Fitting a nanobody to a helical face of a GSKIP domain protein

A tyrosine stands on one helix of our target, offering both an aromatic ring and a hydroxyl group, with leucines and a valine nearby and charged residues around them. The target is a GSKIP domain-containing protein from Symbiodiniaceae, possibly just one domain of it, and the binder is a nanobody. Every structure and binding effect here comes from computation, with nothing measured.

Here is the target: MLEPRPLAEDLYHYKEHYQDMFHELEIIRAVPGEPTAHFRLVSRLPSRRTVEVLLSESAFHVQKDSQEESTLRDAKFESFEQLLSSLDGAEVFGTRLCDLVSQRLREDAGDAKSEADDADL

And here is the starting nanobody: EVQLVESGGGLVQPGGSLRLSCAASGRTFSSTDMAWFRQAPGQEREFVAGIFGSIGLPLYADSVRGRFTNSRDNSKNTLYLQMNSLRAEDTAVYYCAASRGPHFLDFLLGRAPAYWGQGTLVTVSS

The two are predicted to dock like this:
């Protein structure tokens, strides 16, 4: 039996772990067990673009876009990362993701070992 | 049944180069997040390089950026790691992994379920 995607958990995961990839992620509605979730995303400078997104098992569906000449309104993306890449462009997104991964790897090393343990060489 | 098989490891002098391959079988991984990890004796397994599957975006740990190049050939269902300017601290068993879940960041941090290969040894020694 295939399990339904845990959309609410996924949305909280993005908010908690991808926070350096955006200015703000506001969860509008994320109820466990529901077939959709809804959030608002504000991109970082220089764009500072706001989109509202309906998340389902099949797509991140852009409902609203703060830019009137939007090419993203009604666009659907398969992943949060595709959405971010479309908002910020692949180069900016890629740089930010690499930096985030690098930062998290350094934090994991610090969390796994105390500085006193490292003093032993 | 999913299988990942690494090859291309060996002994090389500092400053040298090696190219690792990871042949995947059992299903197509053309849009799957994939990564290389490595483990030196007595150390925890660590992320080396990855590919964000749906757009083919390569990602690198700070320690290898500029020296290693990660790429994928979807027609051969194969992930590659070109390793240049090798150093003694690059000595490790290198593992190929393919993500089993939706959380890309957790996968790259080694915290998410994955398919793993058996590993290929790279030794950098003068």
């Amino acid at each position: 039996m295939l399990e339904p995607r845990p959309l609410a958990e996924d949305l909280y995961h993005y908010k908690e772990h991808y926070q350096d990839m955006f200015h703000e992620l506001e969860i509008i509605r994320a109820v466990p067990g529901e077939p959709t979730a809804h959030f608002r995303l504000v991109s970082r400078l220089p764009s500072r673009r706001t989109v509202e997104v309906l998340l389902s098992e099949s797509a991140f569906h852009v409902q609203k876009d703060s830019q009137e000449e939007s090419t993203l309104r009604d666009a659907k993306f398969e992943s949060f990362e595709q959405l971010l890449s479309s908002l910020d462009g692949a180069e900016v997104f890629g740089t930010r993701l690499c930096d985030l991964v690098s930062q998290r790897l350094r934090e994991d090393a610090g969390d796994a070992k105390s500085e006193a343990d490292d003093a032993d060489l | 049944e999913v299988q990942l098989v690494e090859s291309g490891g060996g002994l090389v002098q500092p400053g040298g180069s090696l190219r690792l391959s990871c042949a995947a079988s059992g299903r197509t991984f053309s849009s799957t997040d994939m990564a290389w990890f490595r483990q030196a004796p007595g150390q925890e397994r660590e992320f080396v390089a990855g590919i964000f599957g749906s757009i083919g975006l390569p990602l690198y740990a700070d320690s290898v950026r500029g020296r290693f190049t990660n790429s994928r050939d979807n027609s051969k269902n194969t992930l590659y790691l070109q390793m240049n300017s090798l150093r003694a601290e690059d000595t490790a068993v290198y593992y190929c992994a393919a993500s089993r879940g939706p959380h890309f960041l957790d996968f790259l941090l080694g915290r998410a379920p994955a398919y793993w290969g058996q590993g290929t040894l790279v030794t950098v020694s003068s």

Numbering runs sequentially along each chain, with no antibody scheme. Our tyrosine is the target's Tyr18. The nanobody's CDR3 loop lies against it, while CDR2 covers the target's Phe93 and its neighbors. Mutations are always in the binder, and each trial is compared with the baseline, the best design so far.

We begin in CDR3 with Leu105 to Ser, Asp106 to Pro and Leu109 to Glu, which together rank far worse. Leu105 normally packs against the target's Tyr18, Leu100 and Val101, and Leu109 against the target's Arg104 and Leu105, while Asp106 only grazes its His13. The variant has no reliable pose, plausibly because two greasy anchors turn polar.

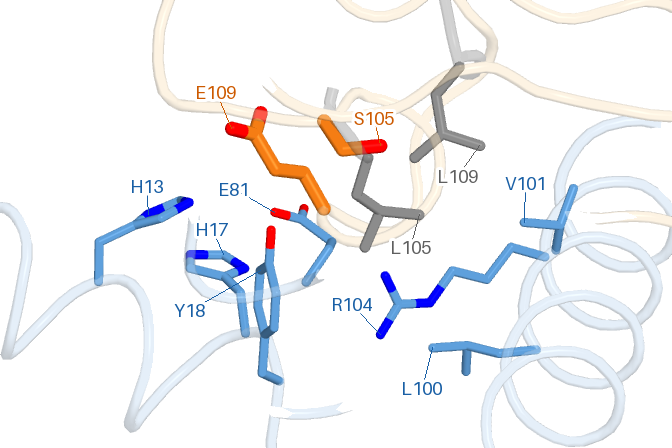
Leu105 to Ser and Leu109 to Glu near target Tyr18, Val101 and Arg104, with old side chains gray, new ones orange and target residues blue. In every panel, a dashed line is a polar contact in that particular model; the text goes by what most predictions agree on, which may be fewer bonds.

Trial 2, Leu105 to Val, is predicted to diminish binding. Valine still touches the target's Tyr18, but loses leucine's backbone hydrogen bond to it and the packing on Leu100 and Val101. Being hydrophobic seems insufficient without leucine's reach.

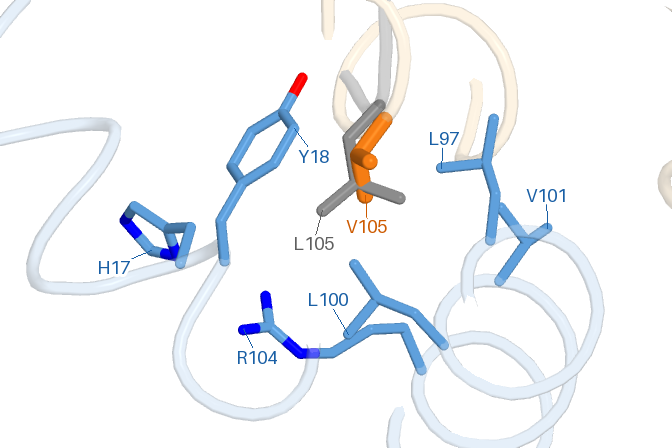
Leu105 to Val beside target Tyr18, Leu100 and Val101.

Trial 3 combines Leu59 to Tyr, His103 to Gln, Leu105 to Met and Leu109 to Gln, and is predicted to destabilize the complex severely. Besides both CDR3 anchors, it disturbs Leu59's packing on the target's Leu97 and Cys98, and His103's hydrogen bond to its Asp10. No dependable pose emerges, and we cannot single out a culprit.

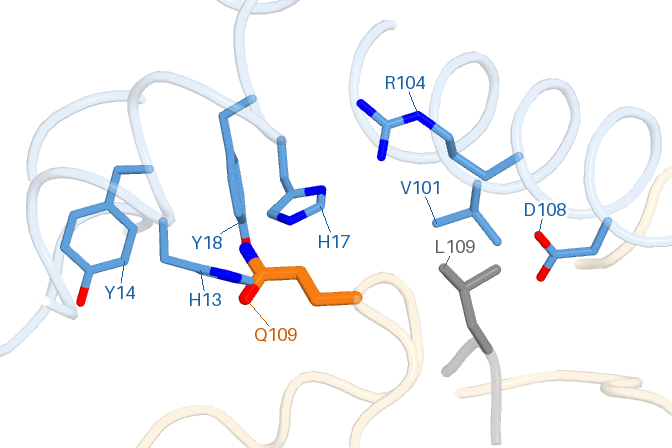
Leu109 to Gln near target Val101, Arg104 and Asp108.

Next comes Leu105 to Ser alone, and it ranks far worse. The model can no longer place the binder confidently, so this mutation could account for trial 1 by itself. A small hydroxyl side chain presumably leaves the hydrophobic patch beside the target's Tyr18 unfilled.

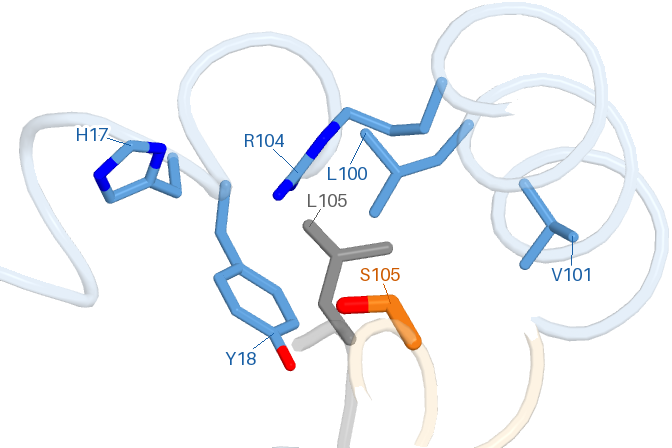
Leu105 to Ser among target Tyr18, Leu100 and Val101.

In CDR2, Phe52 to Leu is predicted to boost binding. Leucine keeps the ring's contacts with the target's Glu81 and Phe93, and the binder's Ile55 now reaches Phe93 too. Perhaps the smaller side chain lets the loop settle closer. This design becomes the baseline.

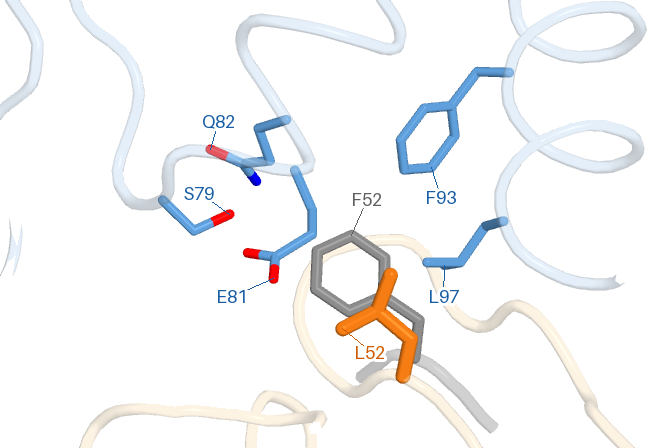
Phe52 to Leu near target Glu81 and Phe93.

Trial 6, Phe104 to Val, leaves predicted binding about the same. In this baseline the ring only brushes the target's Tyr18, Glu81 and Leu97, whereas valine packs on Glu81. Contacts elsewhere are both gained and lost. The ring looks dispensable, but the baseline stands.

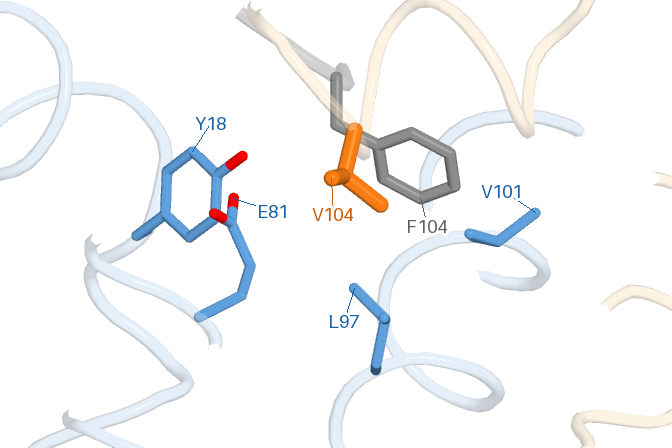
Phe104 to Val near target Tyr18, Glu81 and Leu97.

With Leu59 to Phe, the ranking hardly moves. The ring keeps the target's Leu97 and Cys98 and adds Val101, while the binder's Leu57 loses target Gly94. There is apparently room for a larger hydrophobe, with no clear benefit, so leucine stays.

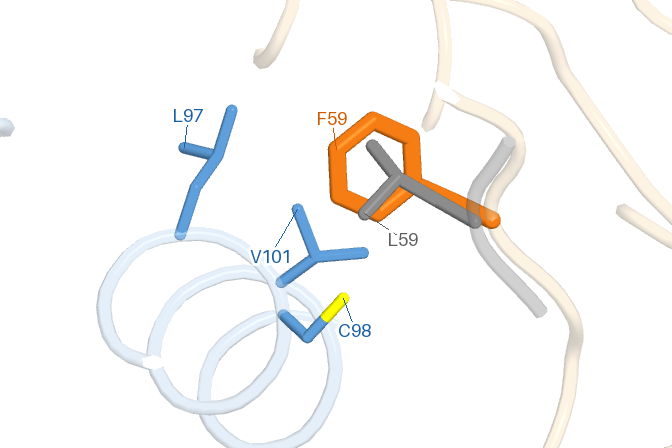
Leu59 to Phe beside target Leu97, Cys98 and Val101.

Trial 8 changes Arg111 to Tyr and is predicted to destabilize the complex. A salt bridge to the target's Asp108 gives way to packing on its His17 and a hydrogen bond to that residue's backbone. The binder shifts, and framework residues Asp62 and Arg65 lose their polar links to the target. The charge pair may help hold the binder in register.

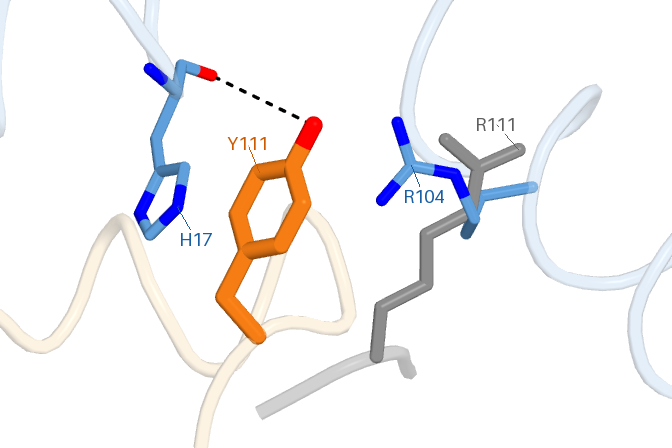
Arg111 to Tyr near target His17 and Arg104.

Leu59 to Glu is predicted to diminish binding sharply. Where leucine rests on the target's Leu97 and Cys98, we now have a carboxylate, and no trustworthy pose results. Since phenylalanine is tolerated, the likely problem is putting charge against a nonpolar surface.

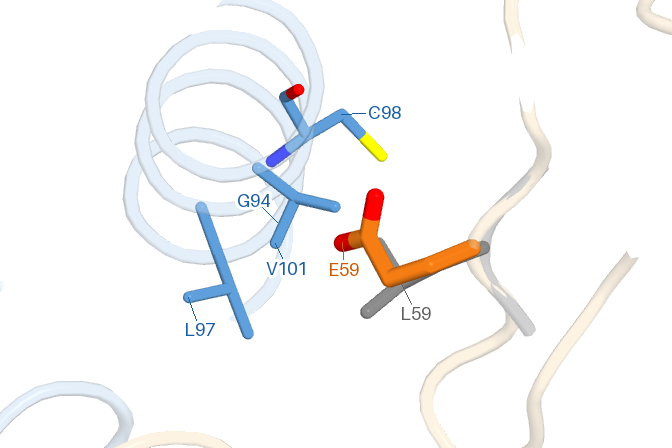
Leu59 to Glu near target Leu97 and Cys98.

Trial 10, Pro102 to Lys, ranks level with the baseline. Proline scarcely meets the target's Asp10 and Tyr14, while lysine packs on Asp10 and forms a salt bridge with it. Competition from water may cancel that gain, and we keep proline.

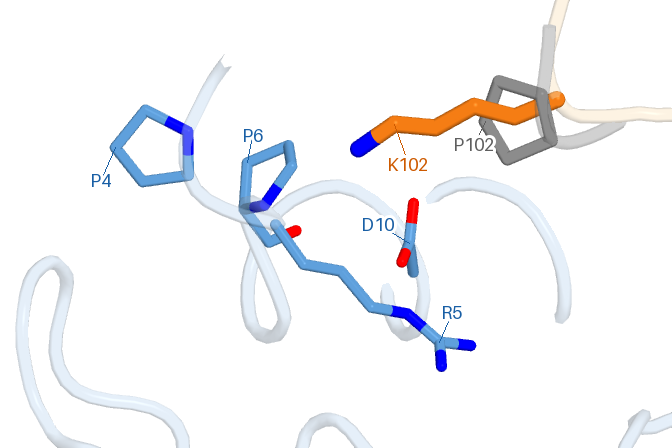
Pro102 to Lys near target Asp10.

Now take Pro102 to Gly, His103 to Phe and Phe104 to Val, which together are predicted to stabilize the complex. Glycine makes no lasting contact. Phe103 gives up histidine's hydrogen bond to the target's Asp10 but still packs on Asp10, His13 and Tyr14. The backbones of Val104 and Leu105 both gain hydrogen bonds to target Tyr18, which suggests a better seated loop. Valine alone was neutral, and we cannot assign the credit further. All three mutations enter the baseline.

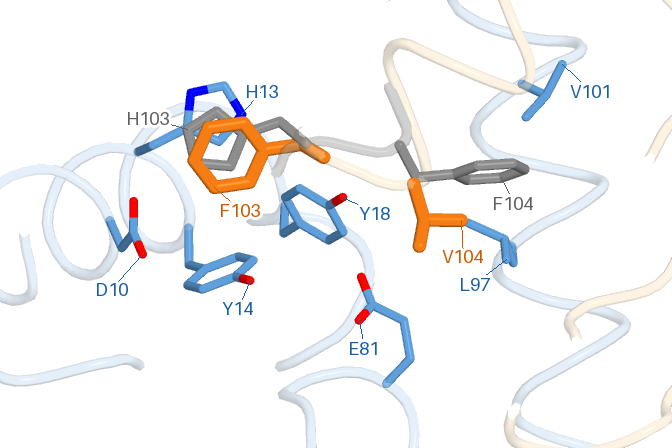
His103 to Phe and Phe104 to Val near target Asp10, His13, Tyr14, Tyr18 and Glu81.

Trial 12, Ser54 to Gly, ranks worse. Serine packs on the target's Gln82, which glycine hardly reaches. The binder shifts, with Leu52 leaving target Phe93 and Phe103 leaving target Asp10 and His13. This small side chain may help position both loops.

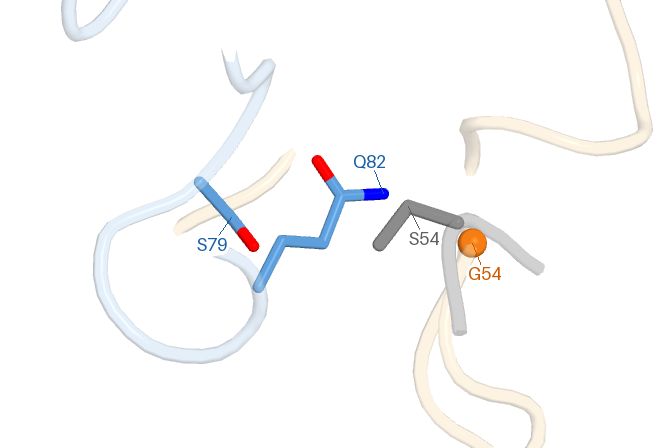
Ser54 to Gly beside target Ser79 and Gln82.

Making Ser54 to Asn, Phe103 to Asp and Leu105 to Lys together brings a large predicted loss of binding. No convincing pose remains. An aspartate near the target's Asp10 and a lysine in the hydrophobic patch are both plausible causes, and the contact with target Gln82 is altered as well.

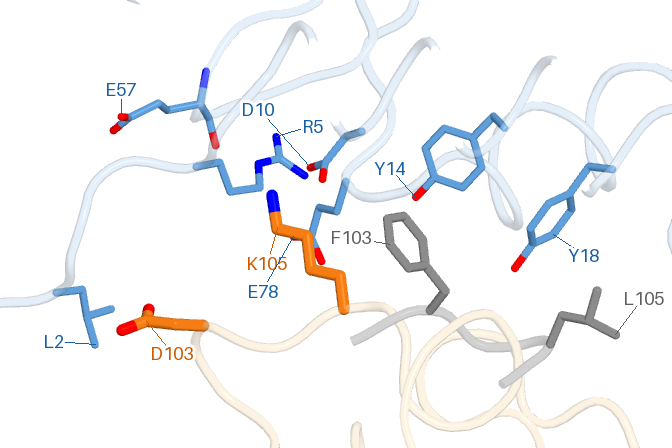
Leu105 to Lys and Phe103 to Asp, with target Asp10, Tyr14 and Tyr18.

Trial 14 makes Val104 to Ile, Arg111 to Lys and Pro113 to Glu, with little predicted effect on stability. Isoleucine keeps valine's contacts and adds packing on the target's Tyr18, lysine preserves the bridge to its Asp108, and position 113 stays off the interface. The binder's Ile55 loses target Phe93. The baseline is unchanged.

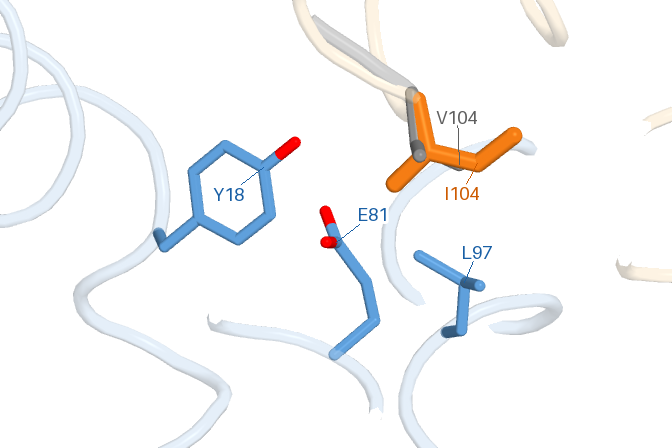
Val104 to Ile near target Tyr18, Glu81 and Leu97.

Ser54 to Tyr, Leu108 to Trp and Arg111 to Tyr rank far worse as a set, and the pose becomes uncertain. Large rings replace the serine at target Gln82, the leucine on target Leu97 and Val101, and the partner of target Asp108. Crowding may compound the loss of that salt bridge.

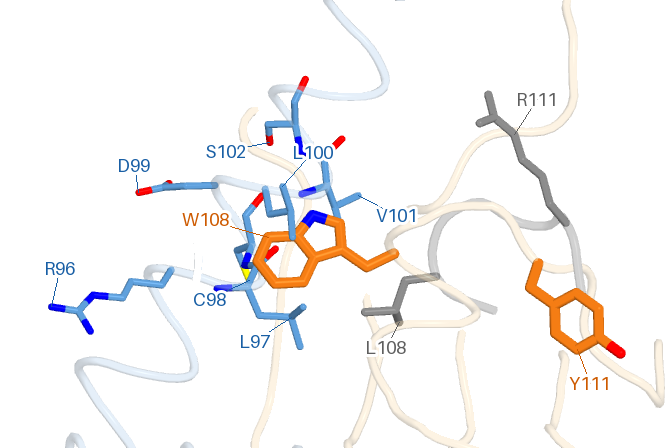
Arg111 to Tyr and Leu108 to Trp, with target Leu97, Leu100 and Val101.

Trial 16 brings Ser99 to Lys, Arg111 to Lys, Ala112 to Gly and Pro113 to Glu, and is predicted to boost binding. Only position 111 steadily touches the target, bridging to Asp108 as before, and the binder's Leu105 actually loses target Val101. The contacts do not explain the gain, though loop shape might. All four mutations carry forward.

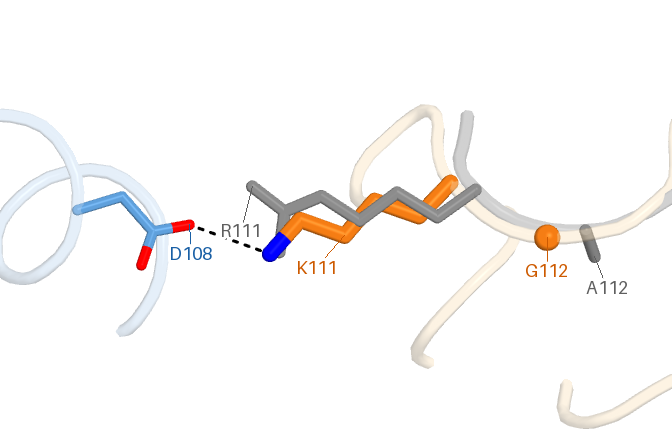
Arg111 to Lys and Ala112 to Gly, with target Asp108.

With Leu59 to Gln, Phe103 to Trp, Leu105 to Arg and Asp106 to Ser, the complex is predicted to be greatly destabilized. No reliable pose is found. Polar side chains replace the leucine on target Gly94 and Cys98 and the one on target Tyr18 and Leu100, while the ring at target Tyr14 grows. This fits the earlier losses at positions 59 and 105, without isolating either.

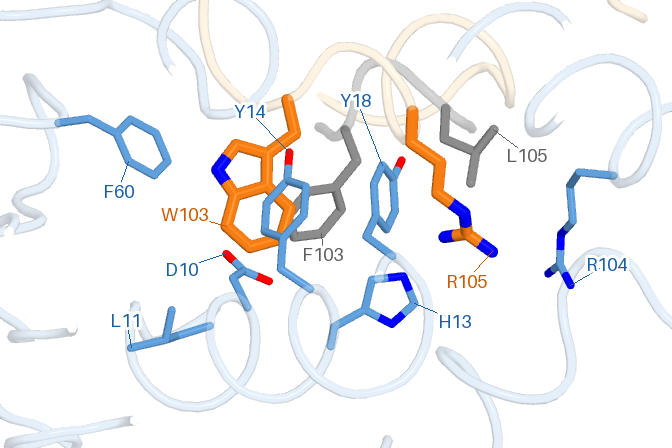
Leu105 to Arg and Phe103 to Trp near target His13, Tyr14 and Tyr18.

The best design overall is therefore that of trial 16, which also carries the mutations of trials 5 and 11. It ranks far better than the start, with a confidently predicted interface.

Its sequence is: EVQLVESGGGLVQPGGSLRLSCAASGRTFSSTDMAWFRQAPGQEREFVAGILGSIGLPLYADSVRGRFTNSRDNSKNTLYLQMNSLRAEDTAVYYCAAKRGGFVLDFLLGKGEAYWGQGTLVTVSS

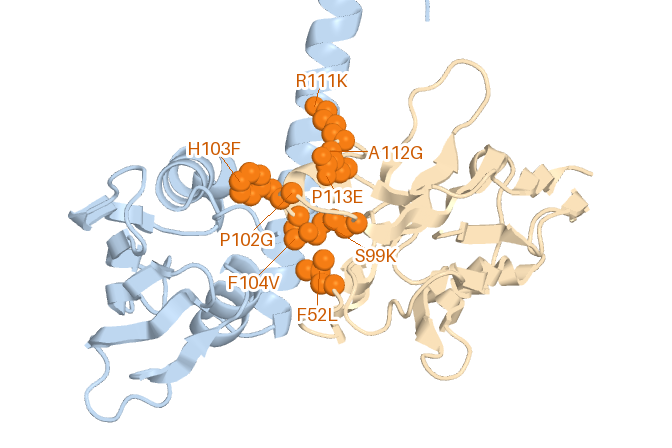
The final complex, with the target pale blue, the binder pale orange and side chains that differ from the start as orange spheres.

So what does this target want? The predictions favor a hydrophobic center, above all binder Leu105, packed on target Tyr18 and Leu100 with its backbone hydrogen-bonded to the tyrosine. Binder Leu108 and Leu109 cover target Val101 and its neighbors, though neither was mutated alone. Around target Phe93, leucine is preferred to phenylalanine at binder position 52, beside Ile55 and Leu57. Position 59 takes leucine or phenylalanine against target Cys98.

Toward the edges, the predictions favor serine at binder position 54 against target Gln82, and arginine or lysine at 111 opposite target Asp108. Phenylalanine at 103, on target His13 and Tyr14, works in company with Gly102 and Val104. They argue against shortening Leu105 or making it polar, putting an acid at 59, trimming 54 to glycine, or trading the positive charge at 111 for a ring.